Variants of a minibinder against a putative addiction module antidote protein

The target, a putative addiction module antidote protein from Alphaproteobacteria: MNTRIKDFDASKYLATTEDHAELLSDALETKHAGYIAAALGTVAKSRGIAQLAAETGLSRQALHKALSENGNPTLDTILRVVDALGLQLAAKPQEVEHA

The starting binder, 94 residues long: SRKARVERELDRGEVNREESQFAMLDRIEREIRTGKLKPDQWSLTLYLADSGRIVLVRGDELPLFVDLSEAALKVFIRRVERLQARIRDIAARQ

A model of the two together, with the target as the first chain:
């Protein structure tokens, strides 16, 4: 048995600000809080948790918990993180074809 | 374990050659849309092999190699993650 595999780490492949914006936009379309939190976690990992903690004023522990699949970050936390990542949130009309 | 099973299948050359990586995701999306996702197929996982090749695995199905340019791979990764979230959400409601 010579083939070894390990878990895939998306944060190593989605490294640019443009990648982060696209991942977050995809997550927001799901309307699933846990996935949105996890997507922000992937982006935070790519940026560096320690750096993001410093920029948001949150502890590293609070960021890890809030930005996990089971996290439920407050809107304030989401906005602080998005701002520190150099991103903006925008609203656009929902597509009616796929309710 | 799933990793151990997949490693054995890869060593034996037992891989999904019946569809492309895109066709596989299209199939999963149809199953979600039509409500036909089976409980034993609620996992969708990407692995990285030591060779540098990326492998996509759904439930007990045979592994499928993902072979894409860097730009196409980024789009594919996001699509997979979106499907993982939808599958997880469906599983949590059951």
């Amino acid at each position: 048995m010579n083939t070894r595999i390990k878990d895939f780490d998306a944060s190593k492949y989605l490294a640019t600000t443009e990648d982060h914006a696209e991942l977050l936009s995809d997550a927001l379309e799901t309307k699933h809080a846990g996935y949105i939190a996890a997507a922000l976690g992937t982006v935070a990992k790519s940026r560096g948790i320690a750096q993001l903690a410093a920029e948001t004023g949150l502890s590293r522990q609070a960021l890890h918990k809030a930005l996990s699949e089971n996290g439920n970050p407050t809107l304030d936390t989401i906005l602080r993180v998005v701002d520190a990542l150099g991103l903006q949130l925008a609203a656009k009309p929902q597509e009616v074809e796929h309710a | 374990s799933r990793k151990a099973r997949v490693e054995r299948e890869l060593d034996r050359g037992e891989v999904n050659r019946e569809e492309s990586q895109f066709a596989m995701l299209d199939r999963i999306e149809r199953e979600i849309r039509t409500g036909k996702l089976k409980p034993d197929q609620w996992s969708l996982t990407l692995y990285l092999a030591d060779s540098g090749r990326i492998v996509l695995v759904r439930g007990d199905e045979l592994p499928l190699f993902v072979d894409l340019s860097e730009a196409a791979l980024k789009v594919f990764i996001r699509r997979v993650e979106r499907l993982q979230a939808r599958i997880r959400d469906i599983a949590a409601r059951q």

The site has two parts. Near its N terminus, the target offers an extended segment, Arg4 to Phe8, which pairs with the binder's first strand while the binder's first helix lies alongside. Next to it is a largely helical target surface, where Tyr13, Leu14, Leu23 and Tyr35 sit among the acidic Asp19, Glu22 and Asp26. The binder's third helix runs across this face.

None of these binders has been made or assayed; structures and outcomes alike are computed. Each round modifies the baseline, the best design so far, and is judged against it.

Round 1. E7D shortens a glutamate in the binder's first helix that lies against target Arg4 and Ile5, forming a salt bridge to the former and a hydrogen bond to the latter's backbone. Predicted binding hardly moves, and the baseline stays. Aspartate keeps only the hydrogen bond, while binder Ile54 picks up target Tyr13. The salt bridge appears dispensable.

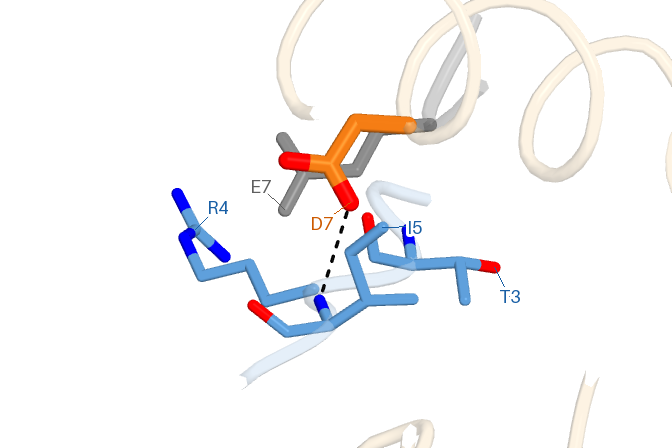
E7D, with the old side chain in gray, the new one in orange, and target Thr3, Arg4 and Ile5 in blue. Dashes in these pictures mark polar contacts in a single prediction; a bond that most other predictions lack is treated as absent in the text.

Round 2. L48E and D50E alter the binder's first strand and the following loop, where Leu48 and Asp50 touch target Lys6 and Arg4, respectively, and pair with them through the backbone. By the model, the variant is about as likely to bind, and neither replacement is kept. Those contacts persist, and Glu48 adds a salt bridge to target Lys12 and a hydrogen bond to target Tyr13. These may only repay the cost of taking water away from a carboxylate.

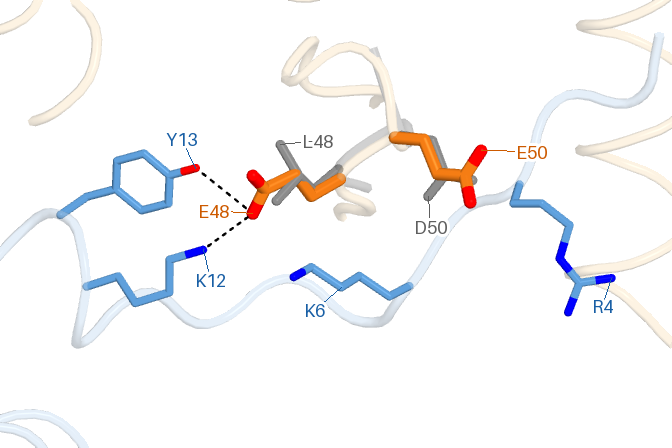
L48E and D50E with target Arg4, Lys6, Lys12 and Tyr13.

Round 3. L48E is now combined with A49M. Binder Leu48 pairs with target Lys6, while its strand neighbor Ala49 only grazes target Arg4 and Ile5. The prediction is level with the baseline, which stands. Glu48 again reaches target Lys12 and Tyr13, Met49 merely brushes the target, and binder Asp50 loses its packing against target Arg4. The methionine seems to find no pocket to fill.

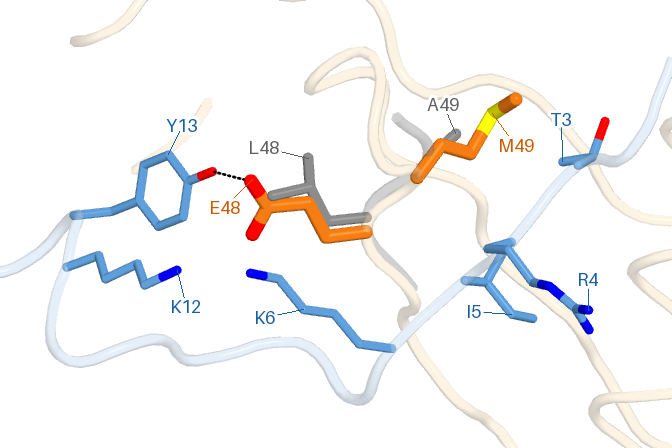
L48E and A49M beside target Thr3 to Lys6, Lys12 and Tyr13.

Round 4. Y47F removes the hydroxyl from a binder strand residue resting on target Ile5. This is predicted to leave binding much as it is, so tyrosine stays. Phenylalanine makes the same contact, suggesting that the ring is what serves here.

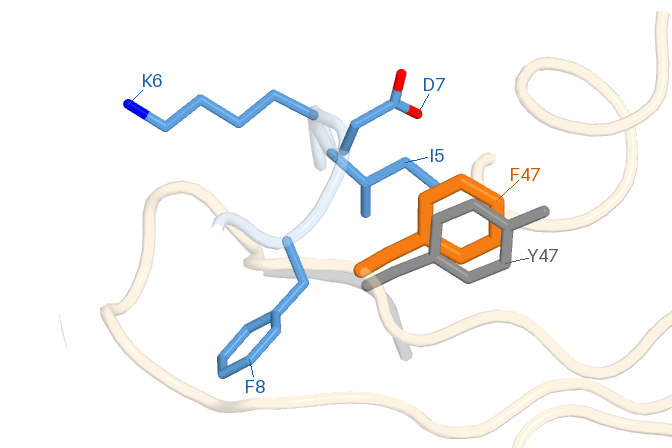
Y47F alongside target Ile5, Lys6, Asp7 and Phe8.

Round 5. R78W and R82K change the binder's third helix. Arg78 lies against target Glu22 and Leu23 and forms salt bridges with Glu22 and Asp26; Arg82 bonds to the backbone of target Asp26 and pairs with target Glu29. The model makes this variant far less likely to bind, and it is dropped. Trp78 touches target Leu23 and Asp26 without any ion pair, Lys82 bridges to target Asp26 and touches Tyr35, and binder Lys74 loses its packing against target Leu14 and Asp19. Removing a positive charge from this acidic patch is a plausible cause, though this round cannot separate the two replacements.

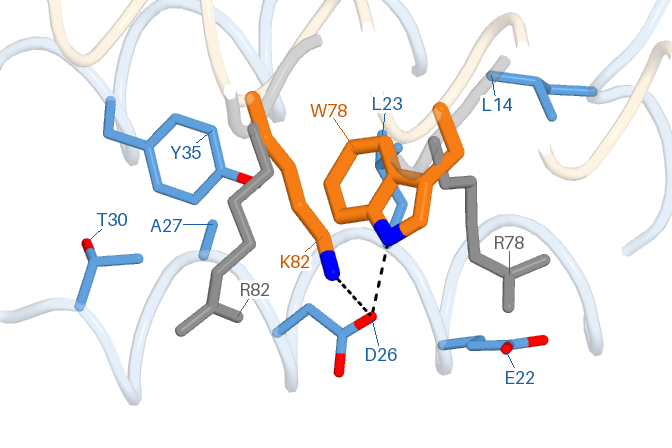
R78W and R82K facing target Leu14, Glu22, Leu23, Asp26, Thr30 and Tyr35.

Round 6. D11N neutralizes an aspartate in the binder's first helix that touches target Met1 and Thr3 and hydrogen bonds with Asn2 and Thr3. No real change in binding is predicted, and the baseline holds. Asparagine gives up the Met1 contact and the Asn2 bond, but sits against Asn2 and Thr3 and still bonds to Thr3. The charge itself seems unnecessary.

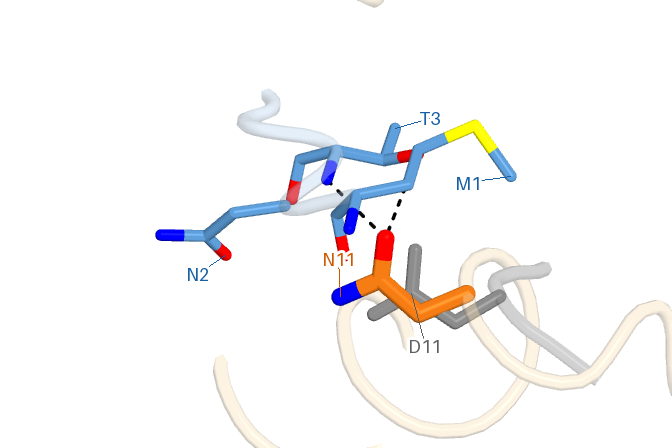
D11N near target Met1, Asn2 and Thr3.

Round 7. E7F puts an aromatic ring in place of the binder glutamate that engages target Arg4 and the Ile5 backbone. Modelled binding is about the same, and Glu7 remains. The ring leans on target Thr3 and Arg4, the glutamate's polar contacts vanish, and binder Asp11 loses its hydrogen bonds to Thr3. Either the new packing compensates or, as round 1 also suggests, polar contacts at this edge contribute little.

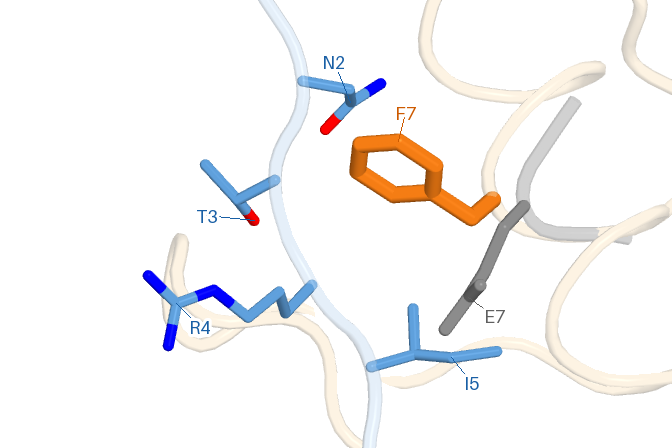
E7F with target Asn2, Thr3, Arg4 and Ile5.

Round 8. R86E reverses a charge on the binder's third helix, at an arginine with no lasting contact to the target. The replacement is predicted to strengthen binding and enters the baseline. Glu86 has no settled partner either. Binder Ile54 gains a contact with target Tyr13, but it does so without benefit in rounds 1 and 6, so the contacts do not explain the result. Relief of repulsion among the helix's many arginines is one possibility.

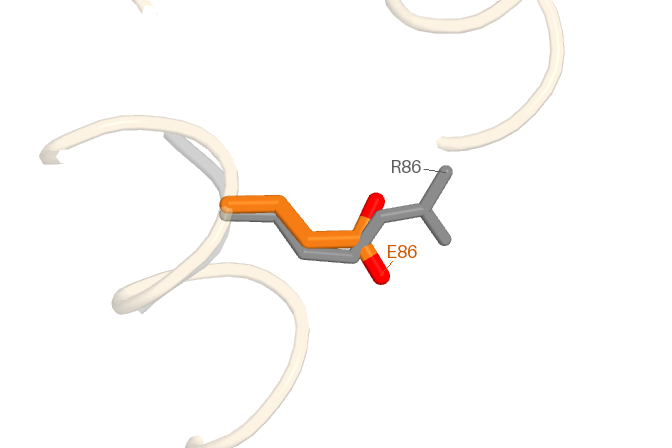
R86E on the binder, with no target residue near enough to draw.

Round 9. Q21P places proline in the binder's second helix, where the glutamine makes no persistent target contact. The variant is, by the model, no more or less likely to bind, and is set aside. Proline does not engage the target either, and any strain it puts on the helix apparently does not reach the interface.

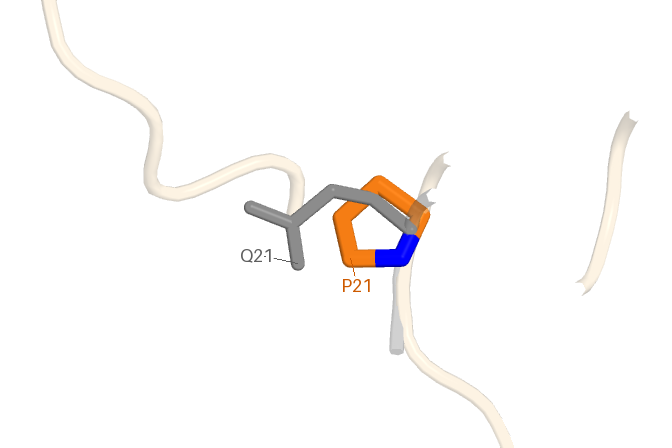
Q21P on the binder, with no target residue within drawing range.

Round 10. L46K introduces a charge into the binder's first strand, where leucine both pairs with the backbone of target Phe8 and nestles against that residue. Binding is predicted to weaken, so Leu46 is retained. Lysine preserves both interactions, and binder Tyr47 gains target Lys6, but binder Ile54 loses target Tyr13. A charged group is probably a poorer neighbor for the Phe8 ring than a hydrophobic one.

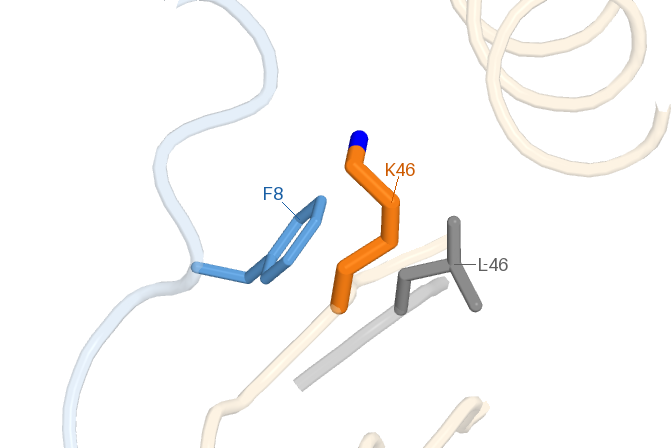
L46K next to target Phe8.

Round 11. R78Y replaces, on its own, the binder arginine that touches target Leu23 and bridges to Glu22 and Asp26. It is predicted to weaken binding greatly and is discarded. Tyrosine fits against target Leu14, Glu22 and Leu23 and hydrogen bonds to Glu22 and the Asp19 backbone, yet the salt bridges are gone, as is the contact between binder Ile54 and target Tyr13. Together with round 5, this suggests that packing and neutral hydrogen bonds cannot stand in for a cation between these carboxylates.

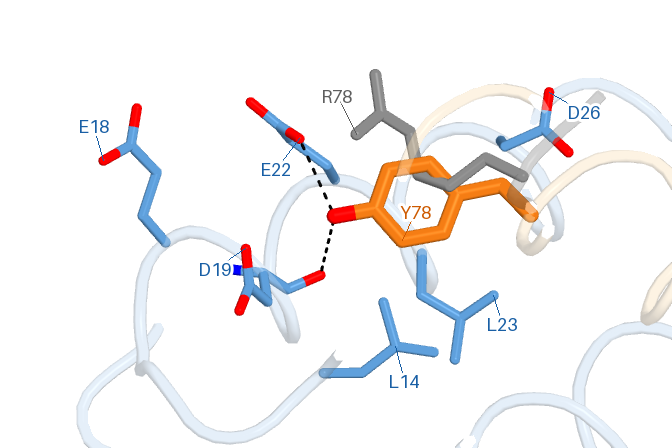
R78Y among target Leu14, Asp19, Glu22, Leu23 and Asp26.

Round 12. K3R exchanges basic residues in the binder's first helix, where lysine touches target Ile5 and forms an ion pair with target Asp7. The computed likelihood of binding holds steady, and Lys3 stays. Arginine reproduces both contacts, so either cation seems adequate.

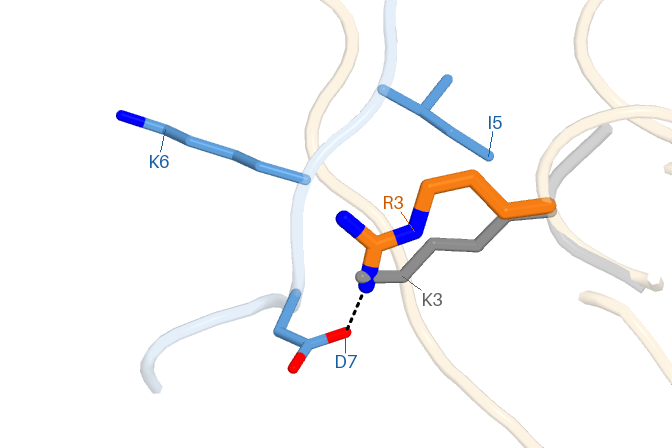
K3R beside target Ile5, Lys6 and Asp7.

Round 13. D40S and E81I remove two binder carboxylates: Asp40, in a loop without stable target contacts, and Glu81, on the third helix against target Tyr35. By the model, this design is far more likely to bind, and both replacements join the baseline. Ser40 stays out of the interface, whereas Ile81 contacts target Leu23 as well as Tyr35, and the backbone of binder Arg78 gains a hydrogen bond to Tyr35. Trading an acid for a hydrocarbon on this nonpolar patch is a reasonable explanation, but neither replacement is tried alone, so the credit belongs to the pair.

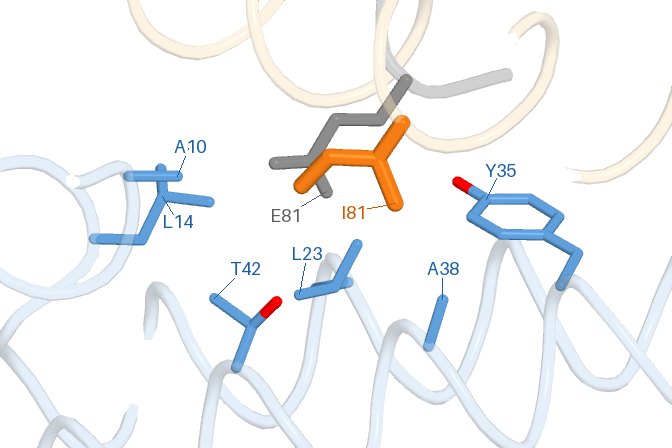
E81I with target Ala10, Leu14, Leu23, Tyr35, Ala38 and Thr42.

Round 14. L10I and L48E replace two binder leucines, one in the first helix against target Thr3 and one in the strand paired with target Lys6. The predicted effect on binding is negligible, and neither is carried forward. Ile10 keeps the Thr3 contact, and Glu48 once more adds target Lys12 and Tyr13. Binder Asp11 and Tyr47 also reach target Met1 and Lys6, respectively. In three different combinations, then, Glu48 adds polar contacts with no evident return, perhaps because position 48 works mainly through its backbone.

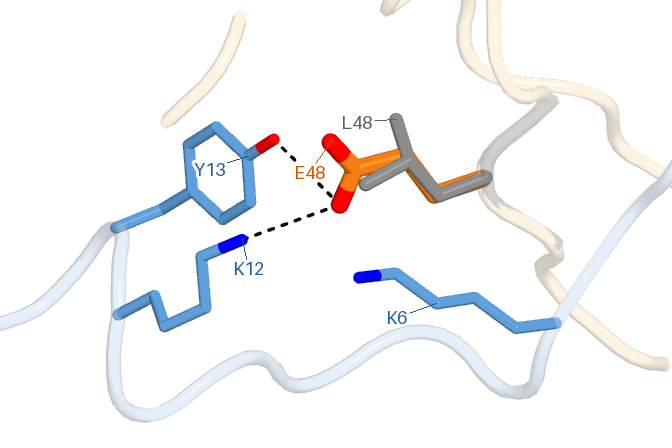
L48E with target Lys6, Lys12 and Tyr13.

Round 15. R82S and E86K both fall on the binder's third helix. In the current baseline, Arg82 lies across target Thr30 and Tyr35, and Glu86 just skims target His32. The pair makes binding less likely in the model and is not kept. Ser82 scarcely reaches the arginine's partners, Lys86 has no consistent contact, and the backbone bond from binder Arg78 to target Tyr35 is lost. Less cover over Tyr35 could be responsible, as could the return of the positive charge removed in round 8.

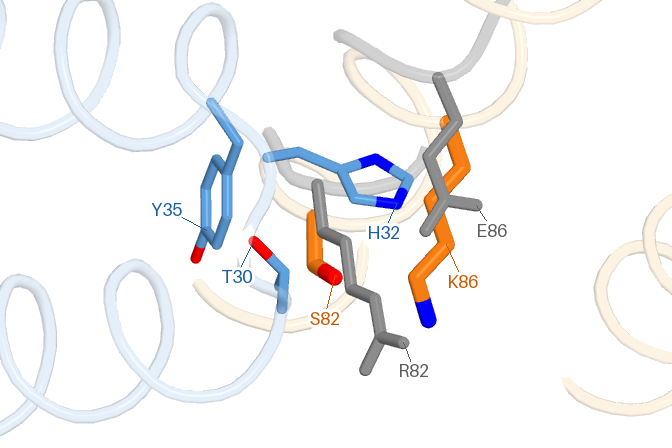
R82S and E86K near target Thr30, His32 and Tyr35.

Round 16. L46W enlarges the binder strand residue against target Phe8, while R88K replaces a third-helix arginine that forms a salt bridge with target Glu69. Predicted binding is essentially unchanged, as is the baseline. Trp46 keeps its Phe8 interactions and extends to target Ala10, and Lys88 preserves the bridge. Binder Tyr47 and Glu86 also settle against target Lys6 and His32, respectively. Read with round 10, this suggests that position 46 accepts extra bulk more readily than a positive charge.

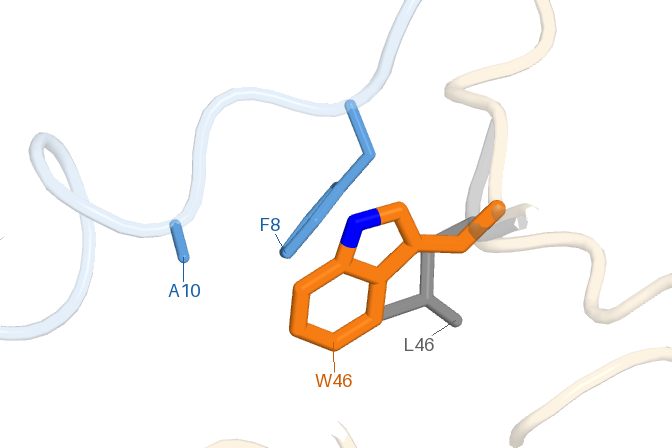
L46W beside target Phe8 and Ala10.

The best design is that of round 13, which carries D40S, E81I and R86E and is far more likely to bind than the start, by the model. Its interface is predicted with confidence.

Its sequence: SRKARVERELDRGEVNREESQFAMLDRIEREIRTGKLKPSQWSLTLYLADSGRIVLVRGDELPLFVDLSEAALKVFIRRVIRLQAEIRDIAARQ

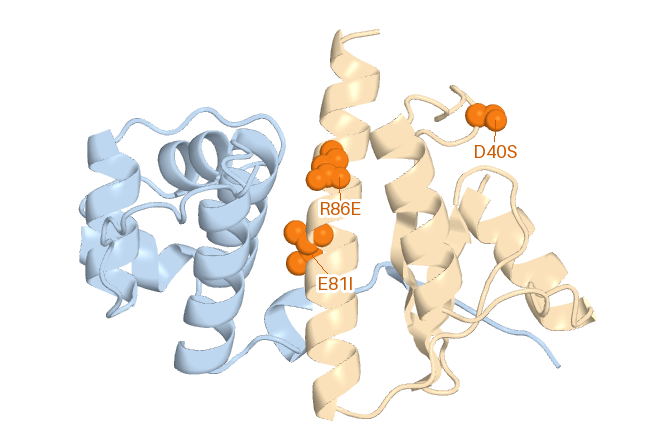
The whole final complex, with the target in pale blue, the binder in pale orange, and the side chains changed by D40S, E81I and R86E as orange spheres.

For this target, the predictions favor a binder that pairs a strand with the N-terminal segment and lays a helix across the neighboring face. On that helix, they favor arginine at binder position 78, between target Glu22 and Asp26. The best design also has a hydrophobic side chain at 81 against target Leu23 and Tyr35, and a long one at 82 over target Thr30 and Tyr35, though the evidence for both comes from paired replacements. Glutamate is preferred to arginine at 86, for reasons the contacts leave open. Binder positions 46, 48 and 50 supply the backbone pairing, with a nonpolar side chain favored at 46 beside target Phe8, and either tyrosine or phenylalanine serving at 47 against target Ile5.

The changes to avoid, by the same predictions, are an aromatic residue at binder position 78, lysine at 46, and serine at 82 combined with lysine at 86. The binder's first helix and positions 48 to 50 tolerate every replacement tried, but the new contacts made there bring no predicted gain in binding.